# Designing a minibinder against a Jatrophihabitans MmcQ/YjbR family protein

The target is an MmcQ/YjbR family DNA-binding protein from Jatrophihabitans.

Target sequence: MDAYQALAYALGKPSAWADNPFGHDLDLAKVADKIFLFPSAGGGSLGDAHSISVKNTAEAVEEFKARHPAQAGPAPYLNKRLWVRVVLNGLAEEEICELIDDSYDQVLAGLPKSRRPATP

Starting binder: SEEEVKRNLDRIFESAKNSDDKEEEFRALLGNFIDLWAKANGMTPDEFKEEFRDVLREFARRVKAALQ

Structure prediction before any mutation:
């Protein structure tokens, strides 16, 4: 699964939408006003590797880093305790989807009830 | 061009100005934009910051005001 496929998966979640403030086709996924996925096809400190930056609890981020030390790194420009950058090459599609699901759920739990999407 | 950079900074501001996590989103959006734009134009992020110093200073003032 590459960064474009990861974004497409994320945008399938209830009321998820693409915001493109950079004018590119691979910017970010939001639910309400909150970012839950930062995809990248490389650039800057990332080099050419496809990655996603996702949110979770500090415990889950630490556990993932321990389980996948070759894929996990600090999320650029984000809270490094609660966000983790994940290099996609070499990870199972199921695990990538779980990272995205967890990020969506974490961000959704932080929304006021009035801004939460209806359950499908 | 400077006009293109200004347009993207305006989009970043509009994307983050009403966020519950403004400071984090402004920082994340700006940083990722600089990395992407600099790579696309064959320069380093430091070269970008120098070339567009005044535009970035103006953006920083807008962000600081929005965070208050």
């Amino acid at each position: 699964m590459d960064a474009y496929q990861a974004l497409a998966y994320a945008l399938g979640k209830p009321s998820a939408w693409a915001d493109n403030p950079f004018g590119h086709d691979l910017d970010l996924a939001k639910v309400a006003d909150k970012i839950f996925l930062f995809p990248s096809a490389g650039g800057g400190s990332l080099g050419d590797a496809h990655s996603i930056s996702v949110k979770n609890t500090a415990e889950a981020v630490e556990e993932f880093k321990a389980r996948h030390p070759a894929q996990a790194g600090p999320a650029p420009y984000l809270n490094k305790r609660l966000w983790v950058r994940v290099v996609l090459n070499g990870l199972a599609e199921e695990e990538i989807c779980e990272l995205i699901d967890d990020s969506y759920d974490q961000v959704l739990a932080g929304l006021p009830k009035s801004r939460r999407p209806a359950t499908p | 061009s400077e006009e293109e950079v200004k347009r993207n900074l305006d989009r970043i501001f509009e994307s983050a100005k009403n966020s519950d996590d403004k400071e984090e989103e402004f920082r994340a959006l700006l940083g990722n934009f600089i990395d992407l734009w600099a790579k696309a134009n064959g320069m380093t992020p430091d070269e970008f910051k120098e070339e567009f110093r005044d535009v970035l200073r103006e953006f920083a003032r807008r962000v600081k005001a929005a965070l208050q």

All structures and effects on binding described here are computed predictions, not measurements.

## Trial 1: D20E+E24R+D35N

With D20E+E24R+D35N, predicted affinity falls, so the starting design remains the parent, the best design so far. In it, binder Asp20 forms a salt bridge with target Arg115, while binder Glu24 and Asp35 hydrogen-bond to the target's Asn79 backbone and Tyr77, respectively. Reversing one charge and removing another may upset these bonds, but the variant cannot be placed reliably.

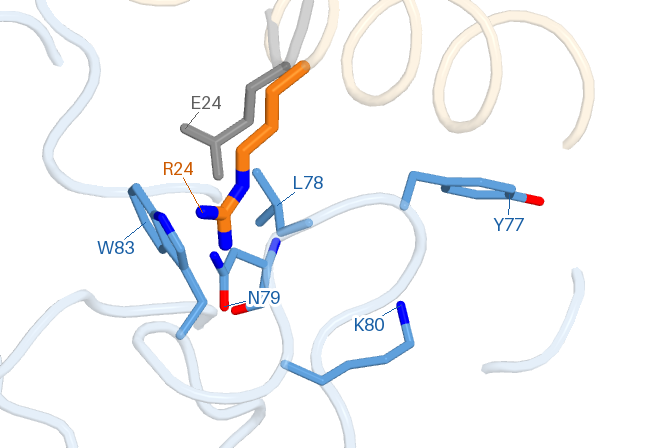
E24R overlaid on the parent's pose near target Leu78, Asn79 and Trp83, with the old side chain gray, the new one orange and target residues blue. Only one of the repeated predictions is pictured each time, with dashes for its possible hydrogen bonds; only those that persist from model to model count as bonds in the text.

## Trial 2: E25W+L29M+L36M

E25W+L29M+L36M is expected to reduce affinity and is not kept. The parent's Leu29 rests against target Phe22, Ile35 and Phe38, and its Leu36 also meets Phe22. Binder Glu25 only grazes target Asp33, Lys34 and Ile35. Flexible methionines may fit less snugly, or tryptophan may crowd its neighbours, though there is no dependable pose to check.

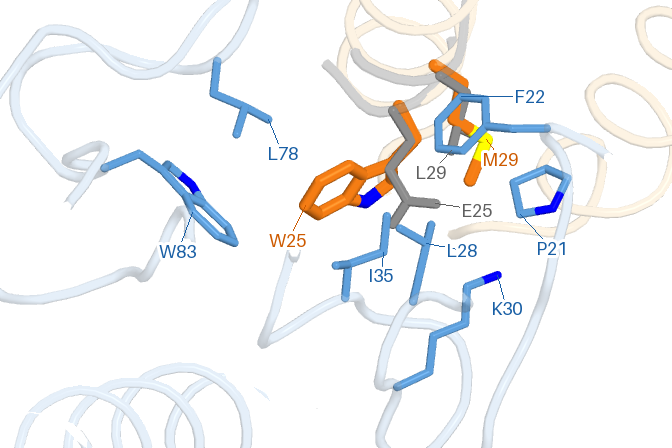
L29M and E25W among target Phe22, Leu28, Lys30 and Ile35.

## Trial 3: I12M+G31L

After I12M+G31L, the modelled interface deteriorates and the parent stays. Binder Ile12, on helix 1, lies against target Phe22, and binder Gly31, on helix 2, brushes target Tyr77. Leucine adds bulk near that ring, but the variant's position is too uncertain to show which change does the harm.

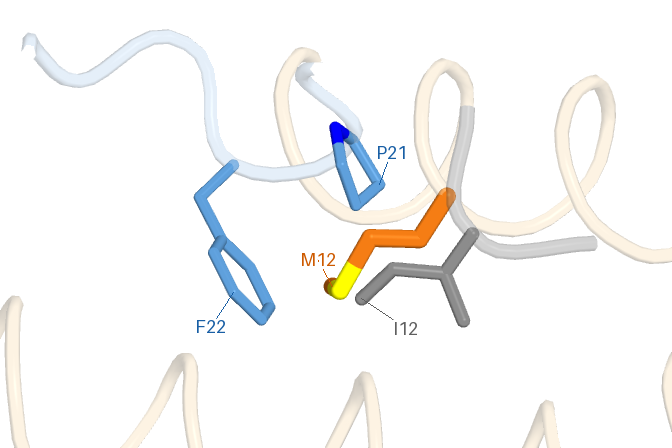
I12M beside target Pro21 and Phe22.

## Trial 4: E24N+E25V+R27W

Predicted affinity decreases with E24N+E25V+R27W, and the changes are dropped. The parent's Glu24 bonds to the backbone of target Asn79, which a shorter asparagine might not reach. Its Glu25 and Arg27 make only glancing contact. The variant has no reliable pose, so nothing suggests that hydrophobic groups at 25 and 27 find useful partners.

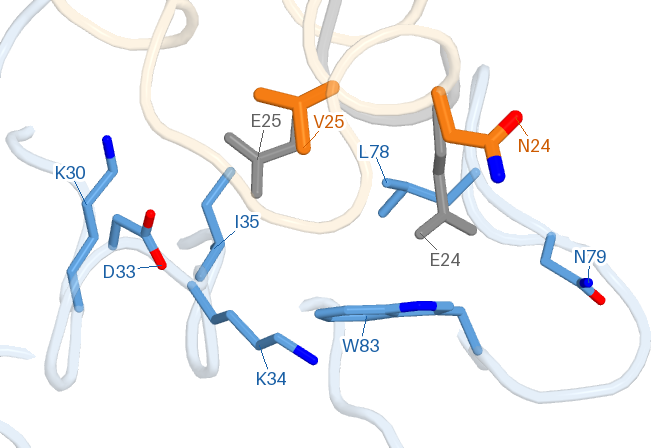
E24N and E25V near target Lys30, Ile35, Asn79 and Trp83.

## Trial 5: D20E+F33A

D20E+F33A leaves predicted affinity about the same, and the parent is retained. Binder Glu20 preserves the salt bridge to target Arg115, and binder Ala33 still touches target Phe22. Elsewhere, binder Glu25 gains a salt bridge to target Lys30, while binder Ile12 loses contact with Phe22. The ring at binder position 33 seems dispensable, unless gains elsewhere mask its loss.

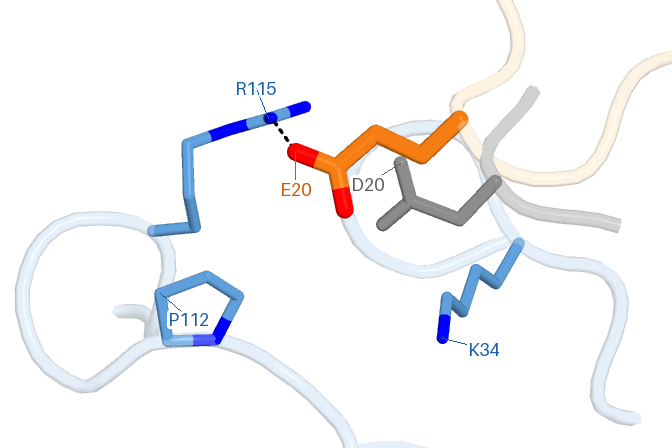
D20E with target Lys34, Pro112 and Arg115.

## Trial 6: N32T+L36R+F52Y

With N32T+L36R+F52Y, predicted affinity rises, and this variant becomes the parent. Binder Thr32 meets target Phe22 and Phe38 as asparagine did, but its methyl group plausibly suits aromatic rings better than an amide. Binder Arg36 trades leucine's contact with Phe22 for a salt bridge to target Asp25. Position 52, on binder helix 3, has no lasting target contact before or after.

Hydrogen bonds also appear from binder Asn8 and Ser19 to the backbones of target Pro21 and Asp33, respectively. No single change can be credited.

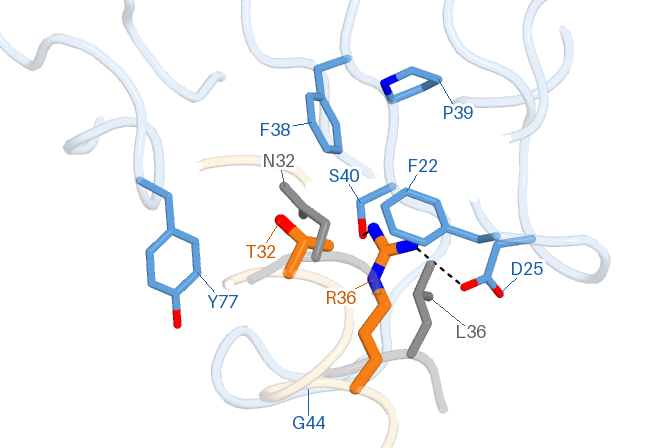
L36R and N32T near target Phe22, Asp25 and Phe38.

## Trial 7: S15V+E24S

Predicted affinity falls sharply with S15V+E24S, which is discarded. The parent's Ser15 hydrogen-bonds to target Asp19 and Lys30 while sitting against Pro21. Valine has no hydroxyl to offer these charged groups. At binder position 24, serine may be too short to replace glutamate against target Leu78 and the Asn79 backbone. Either loss could matter, and the variant finds no convincing placement.

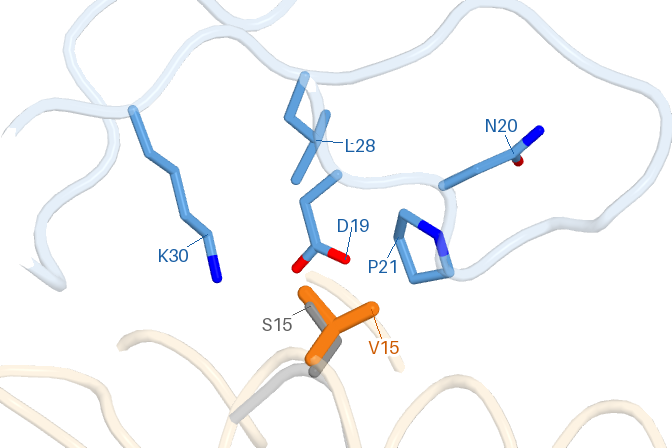
S15V superimposed on the parent's pose beside target Asp19, Pro21 and Lys30.

## Trial 8: T32Q+W37Y+K39A

The modelled interface deteriorates with T32Q+W37Y+K39A, so the parent stands. Binder Gln32 still contacts target Phe22 and Phe38, but brings a longer, polar group to the rings. Binder Ala39 scarcely reaches target Gly44, which lysine touched, and position 37 stays off the interface. The binder's Glu24 and Arg27 lose their bonds to the backbones of target Asn79 and Tyr77, suggesting that helix 2 sits less well.

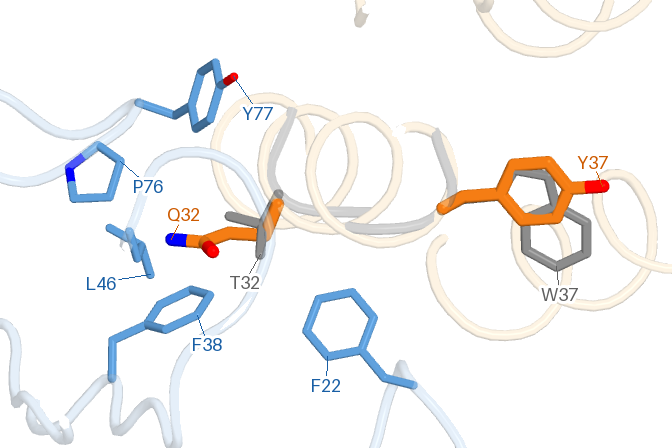
T32Q and W37Y with target Phe22, Phe38 and Tyr77.

## Trial 9: G31W+R36H

G31W+R36H is expected to reduce affinity and is set aside. Binder Trp31 lies against target Tyr77, which glycine hardly reached, but binder His36 lacks arginine's salt bridge to target Asp25. The bonds from binder Asn8 and Ser19 to the target backbone also disappear. The added aromatic contact apparently cannot compensate, even alongside a new salt bridge from binder Asp20 to target Lys34.

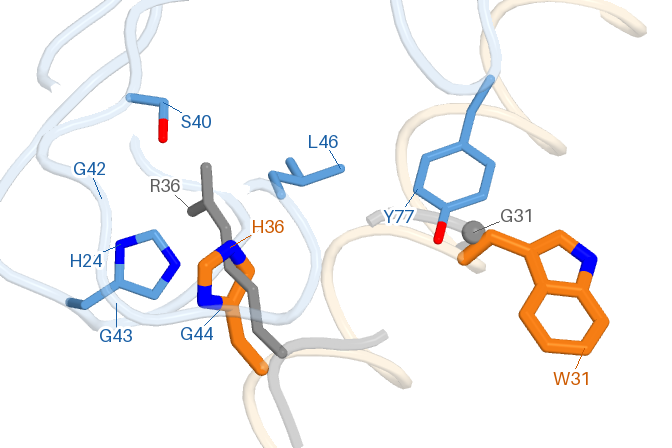
R36H and G31W near target His24, Gly44, Leu46 and Tyr77.

## Trial 10: E25Q+A28V

Predicted affinity increases with E25Q+A28V, and both changes carry forward. Binder Gln25 replaces a salt bridge to target Lys30 with a hydrogen bond, stays against Ile35 and adds a bond to the Asp33 backbone. Unlike a carboxylate, its amide can donate hydrogen bonds as well as accept them.

Binder Val28 keeps alanine's contacts with target Tyr77 and Leu78 and extends to Phe38, probably filling this hydrophobic hollow better. Together the gains seem to outweigh the losses, which include the salt bridge from binder Asp21 to target Lys34.

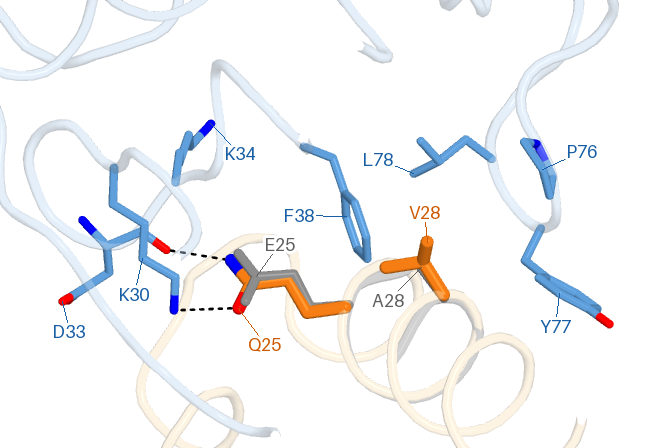
E25Q and A28V among target Lys30, Asp33, Phe38, Tyr77 and Leu78.

## Trial 11: N8T+D20P

After N8T+D20P, the modelled interface improves, giving a new parent. Binder Thr8 leans on target Phe22, whereas asparagine bonded to the Pro21 backbone. Binder Arg11 takes up that bond, and binder Ile12 returns to Phe22.

Binder Pro20 gives up the salt bridge to target Arg115 and nestles against target Asp33 and Lys34, perhaps also stiffening its own loop. The bridge from binder Arg36 to target Asp25 goes too, so neither charge pair appears essential.

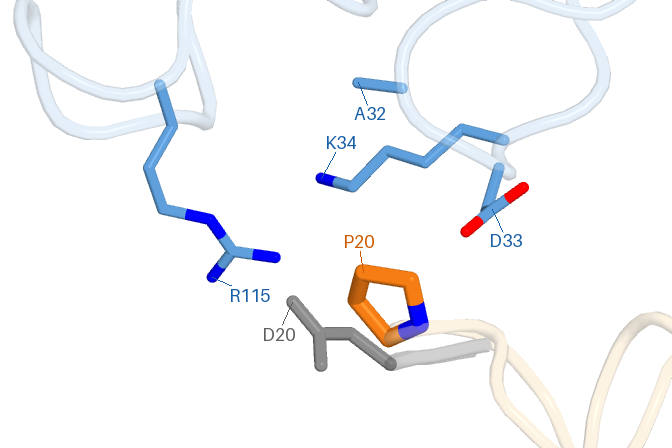
D20P beside target Asp33, Lys34 and Arg115.

## Trial 12: S1G+K39A+A60G

S1G+K39A+A60G is expected to enhance affinity and is adopted. Binder Ala39 touches target Gly44, where lysine touched Gly43, and binder positions 1 and 60 have no persistent target contact in either form. The contacts do not explain the gain. K39A also appeared in the unfavorable trial 8, so its own effect is unresolved.

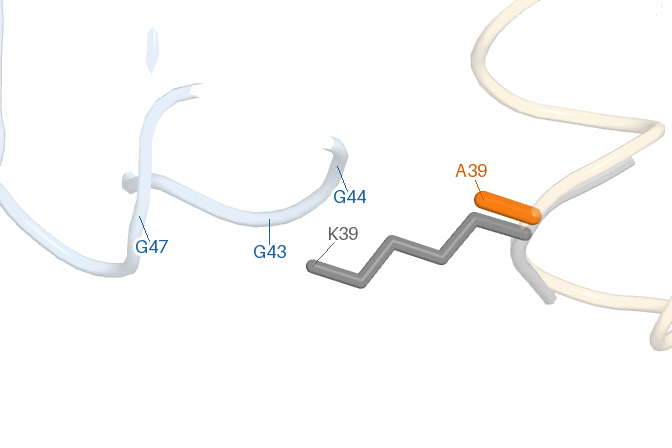
K39A next to target Gly43, Gly44 and Gly47.

## Trial 13: Q25E+T32S+W37Y

With Q25E+T32S+W37Y, predicted affinity decreases steeply, and the parent is kept. Binder Glu25 recovers its salt bridge to target Lys30 but loses the bond to the Asp33 backbone. Binder Ser32, lacking threonine's methyl group, keeps target Phe38 but loses Phe22, as does binder Ile12. Position 37 remains out of steady contact.

Salt bridges from binder Asp21 and Arg36 also return without rescuing the design. This suggests that close packing and backbone hydrogen bonds matter more here than charge pairs.

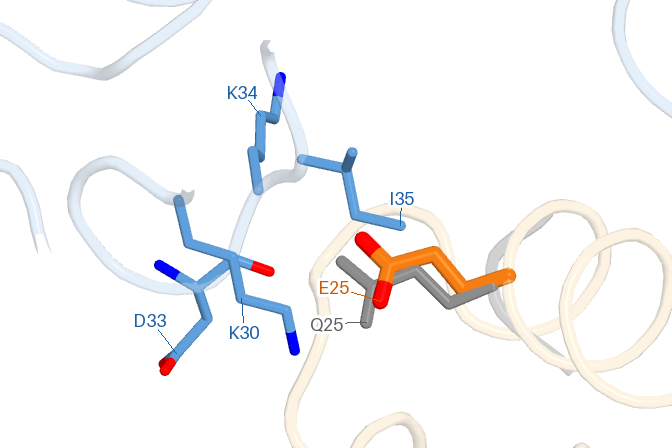
Q25E with target Lys30, Asp33, Lys34 and Ile35.

## Trial 14: E24W+D35P

The modelled interface deteriorates greatly with E24W+D35P, and neither change is kept. Binder Trp24 spreads over target Ile35, Phe38, Leu78 and Trp83 but forfeits glutamate's hydrogen bond to Trp83. Binder Pro35 loses aspartate's hold on target Tyr77.

Proline lacks a backbone NH and may distort helix 2, or tryptophan may wedge it away. Either would fit the loss of contact between binder Arg27 and target Tyr77, and between binder Leu29 and target Leu28 and Phe38.

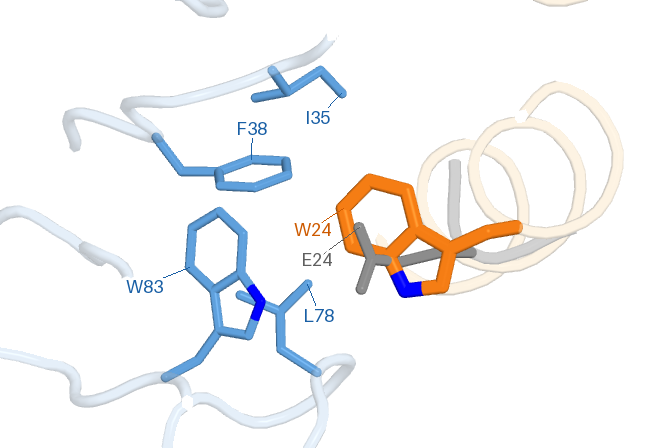
E24W among target Ile35, Phe38, Leu78 and Trp83.

## Trial 15: I12R+V28M

I12R+V28M is expected to reduce affinity substantially, so the parent remains. Arginine puts a charge where binder Ile12 met target Phe22. Methionine may be too long for the space binder Val28 occupies between target Phe38, Tyr77 and Leu78. Without a trustworthy pose, both explanations are tentative.

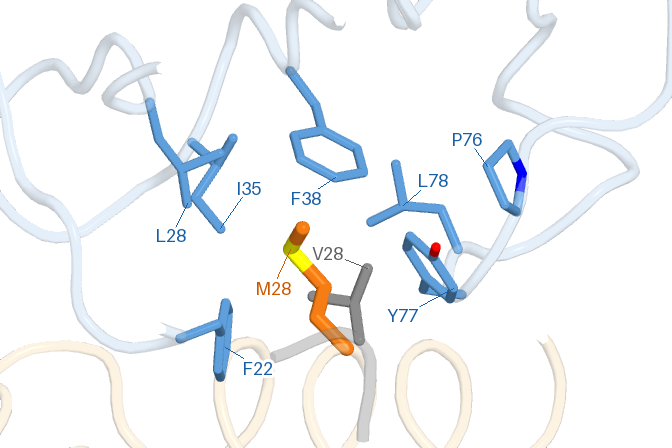
V28M near target Phe38, Tyr77 and Leu78.

## Trial 16: R11W+S15W+V28M

With R11W+S15W+V28M, predicted affinity falls far below the parent's, and the variant is dropped. Tryptophans replace binder Arg11, which bonds to the backbone of target Pro21, and binder Ser15, which bonds to target Asp19 and Lys30. Crowding is plausible, but no clear placement emerges. V28M again comes with other changes, so it cannot be blamed alone.

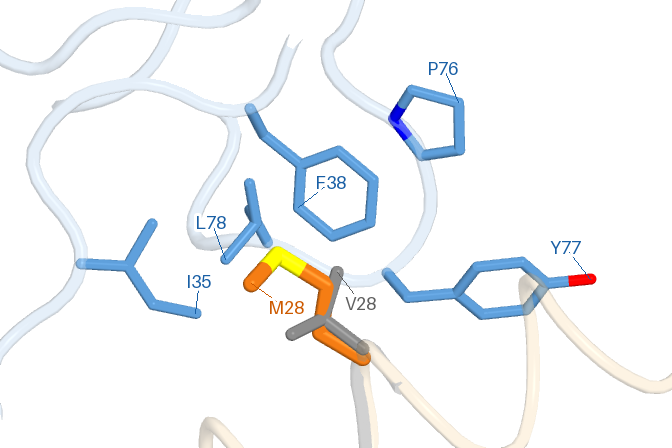
V28M overlaid on the parent's pose near target Ile35, Phe38, Tyr77 and Leu78.

## Trial 17: R27F+V28E

Predicted affinity decreases markedly with R27F+V28E, leaving the parent in place. The ring of binder Phe27 cannot reproduce arginine's hydrogen bond to the backbone of target Tyr77. Binder Glu28 retains target Leu78 but loses Phe38 and Tyr77, probably because a carboxylate is costly to bury there. A new salt bridge from binder Glu24 to target Lys55 replaces its contacts with Leu78 and Trp83.

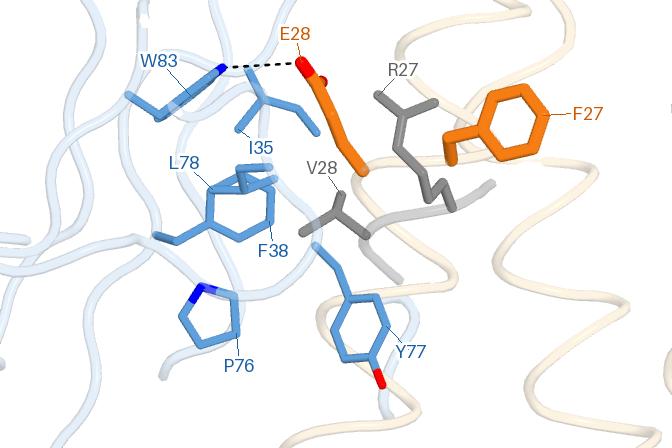
V28E and R27F beside target Phe38, Tyr77, Leu78 and Trp83.

## Trial 18: V28A+L30G+T32S

After V28A+L30G+T32S, the modelled interface deteriorates, and the changes are rejected. Binder Ala28 no longer reaches target Phe38 or Tyr77, and binder Ser32 again loses target Phe22. Smaller side chains appear to leave this surface underfilled. Binder position 30 has no steady target contact, although glycine there could loosen the helix.

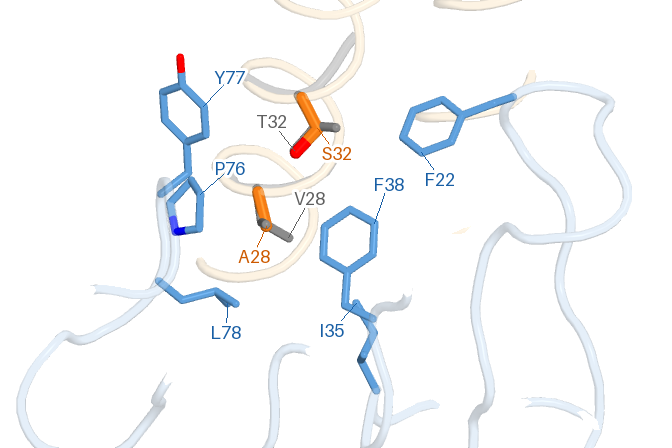
V28A and T32S with target Phe22, Phe38, Tyr77 and Leu78.

## The final design

The best design comes from trial 12 and carries S1G+N8T+D20P+E25Q+A28V+N32T+L36R+K39A+F52Y+A60G. Its predicted affinity is far above that of the start, and its interface is modelled with confidence.

Final binder: GEEEVKRTLDRIFESAKNSPDKEEQFRVLLGTFIDRWAAANGMTPDEFKEEYRDVLREFGRRVKAALQ

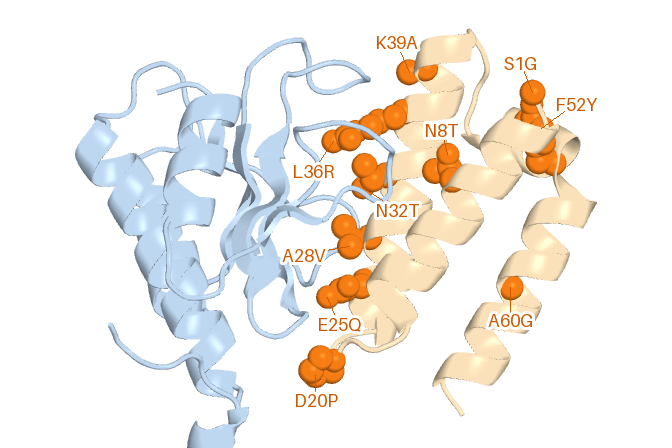
The whole final complex, with the target pale blue, the binder pale orange and side chains that differ from the start as orange spheres.

## What this target wants from a binder

Every trial combines changes, so preferences at single positions are inferences. The predictions favor a hydrophobic centre of modestly sized side chains. Binder Val28 fits between target Phe38, Tyr77 and Leu78, binder Leu29 and Thr32 span target Phe22 and Phe38, and binder Thr8 and Ile12 meet Phe22 from helix 1.

Around this centre they favor well-placed hydrogen bonds. A small hydroxyl at binder position 15 serves target Asp19 and Lys30, and an amide at 25 serves target Lys30 and the Asp33 backbone. Binder Arg11 and Arg27 reach the target backbone at Pro21 and Tyr77, while binder Glu24 and Asp35 bond to target Trp83 and Tyr77. Proline suits the binder's loop at 20.

The predictions disfavor designs with charge at binder positions 12 or 28, hydrophobic replacements at 15, longer or smaller side chains at 28 and 32, or proline at 35 within helix 2. Extra salt bridges and large aromatic groups are not expected to help when they come at the cost of this packing and its surrounding hydrogen bonds.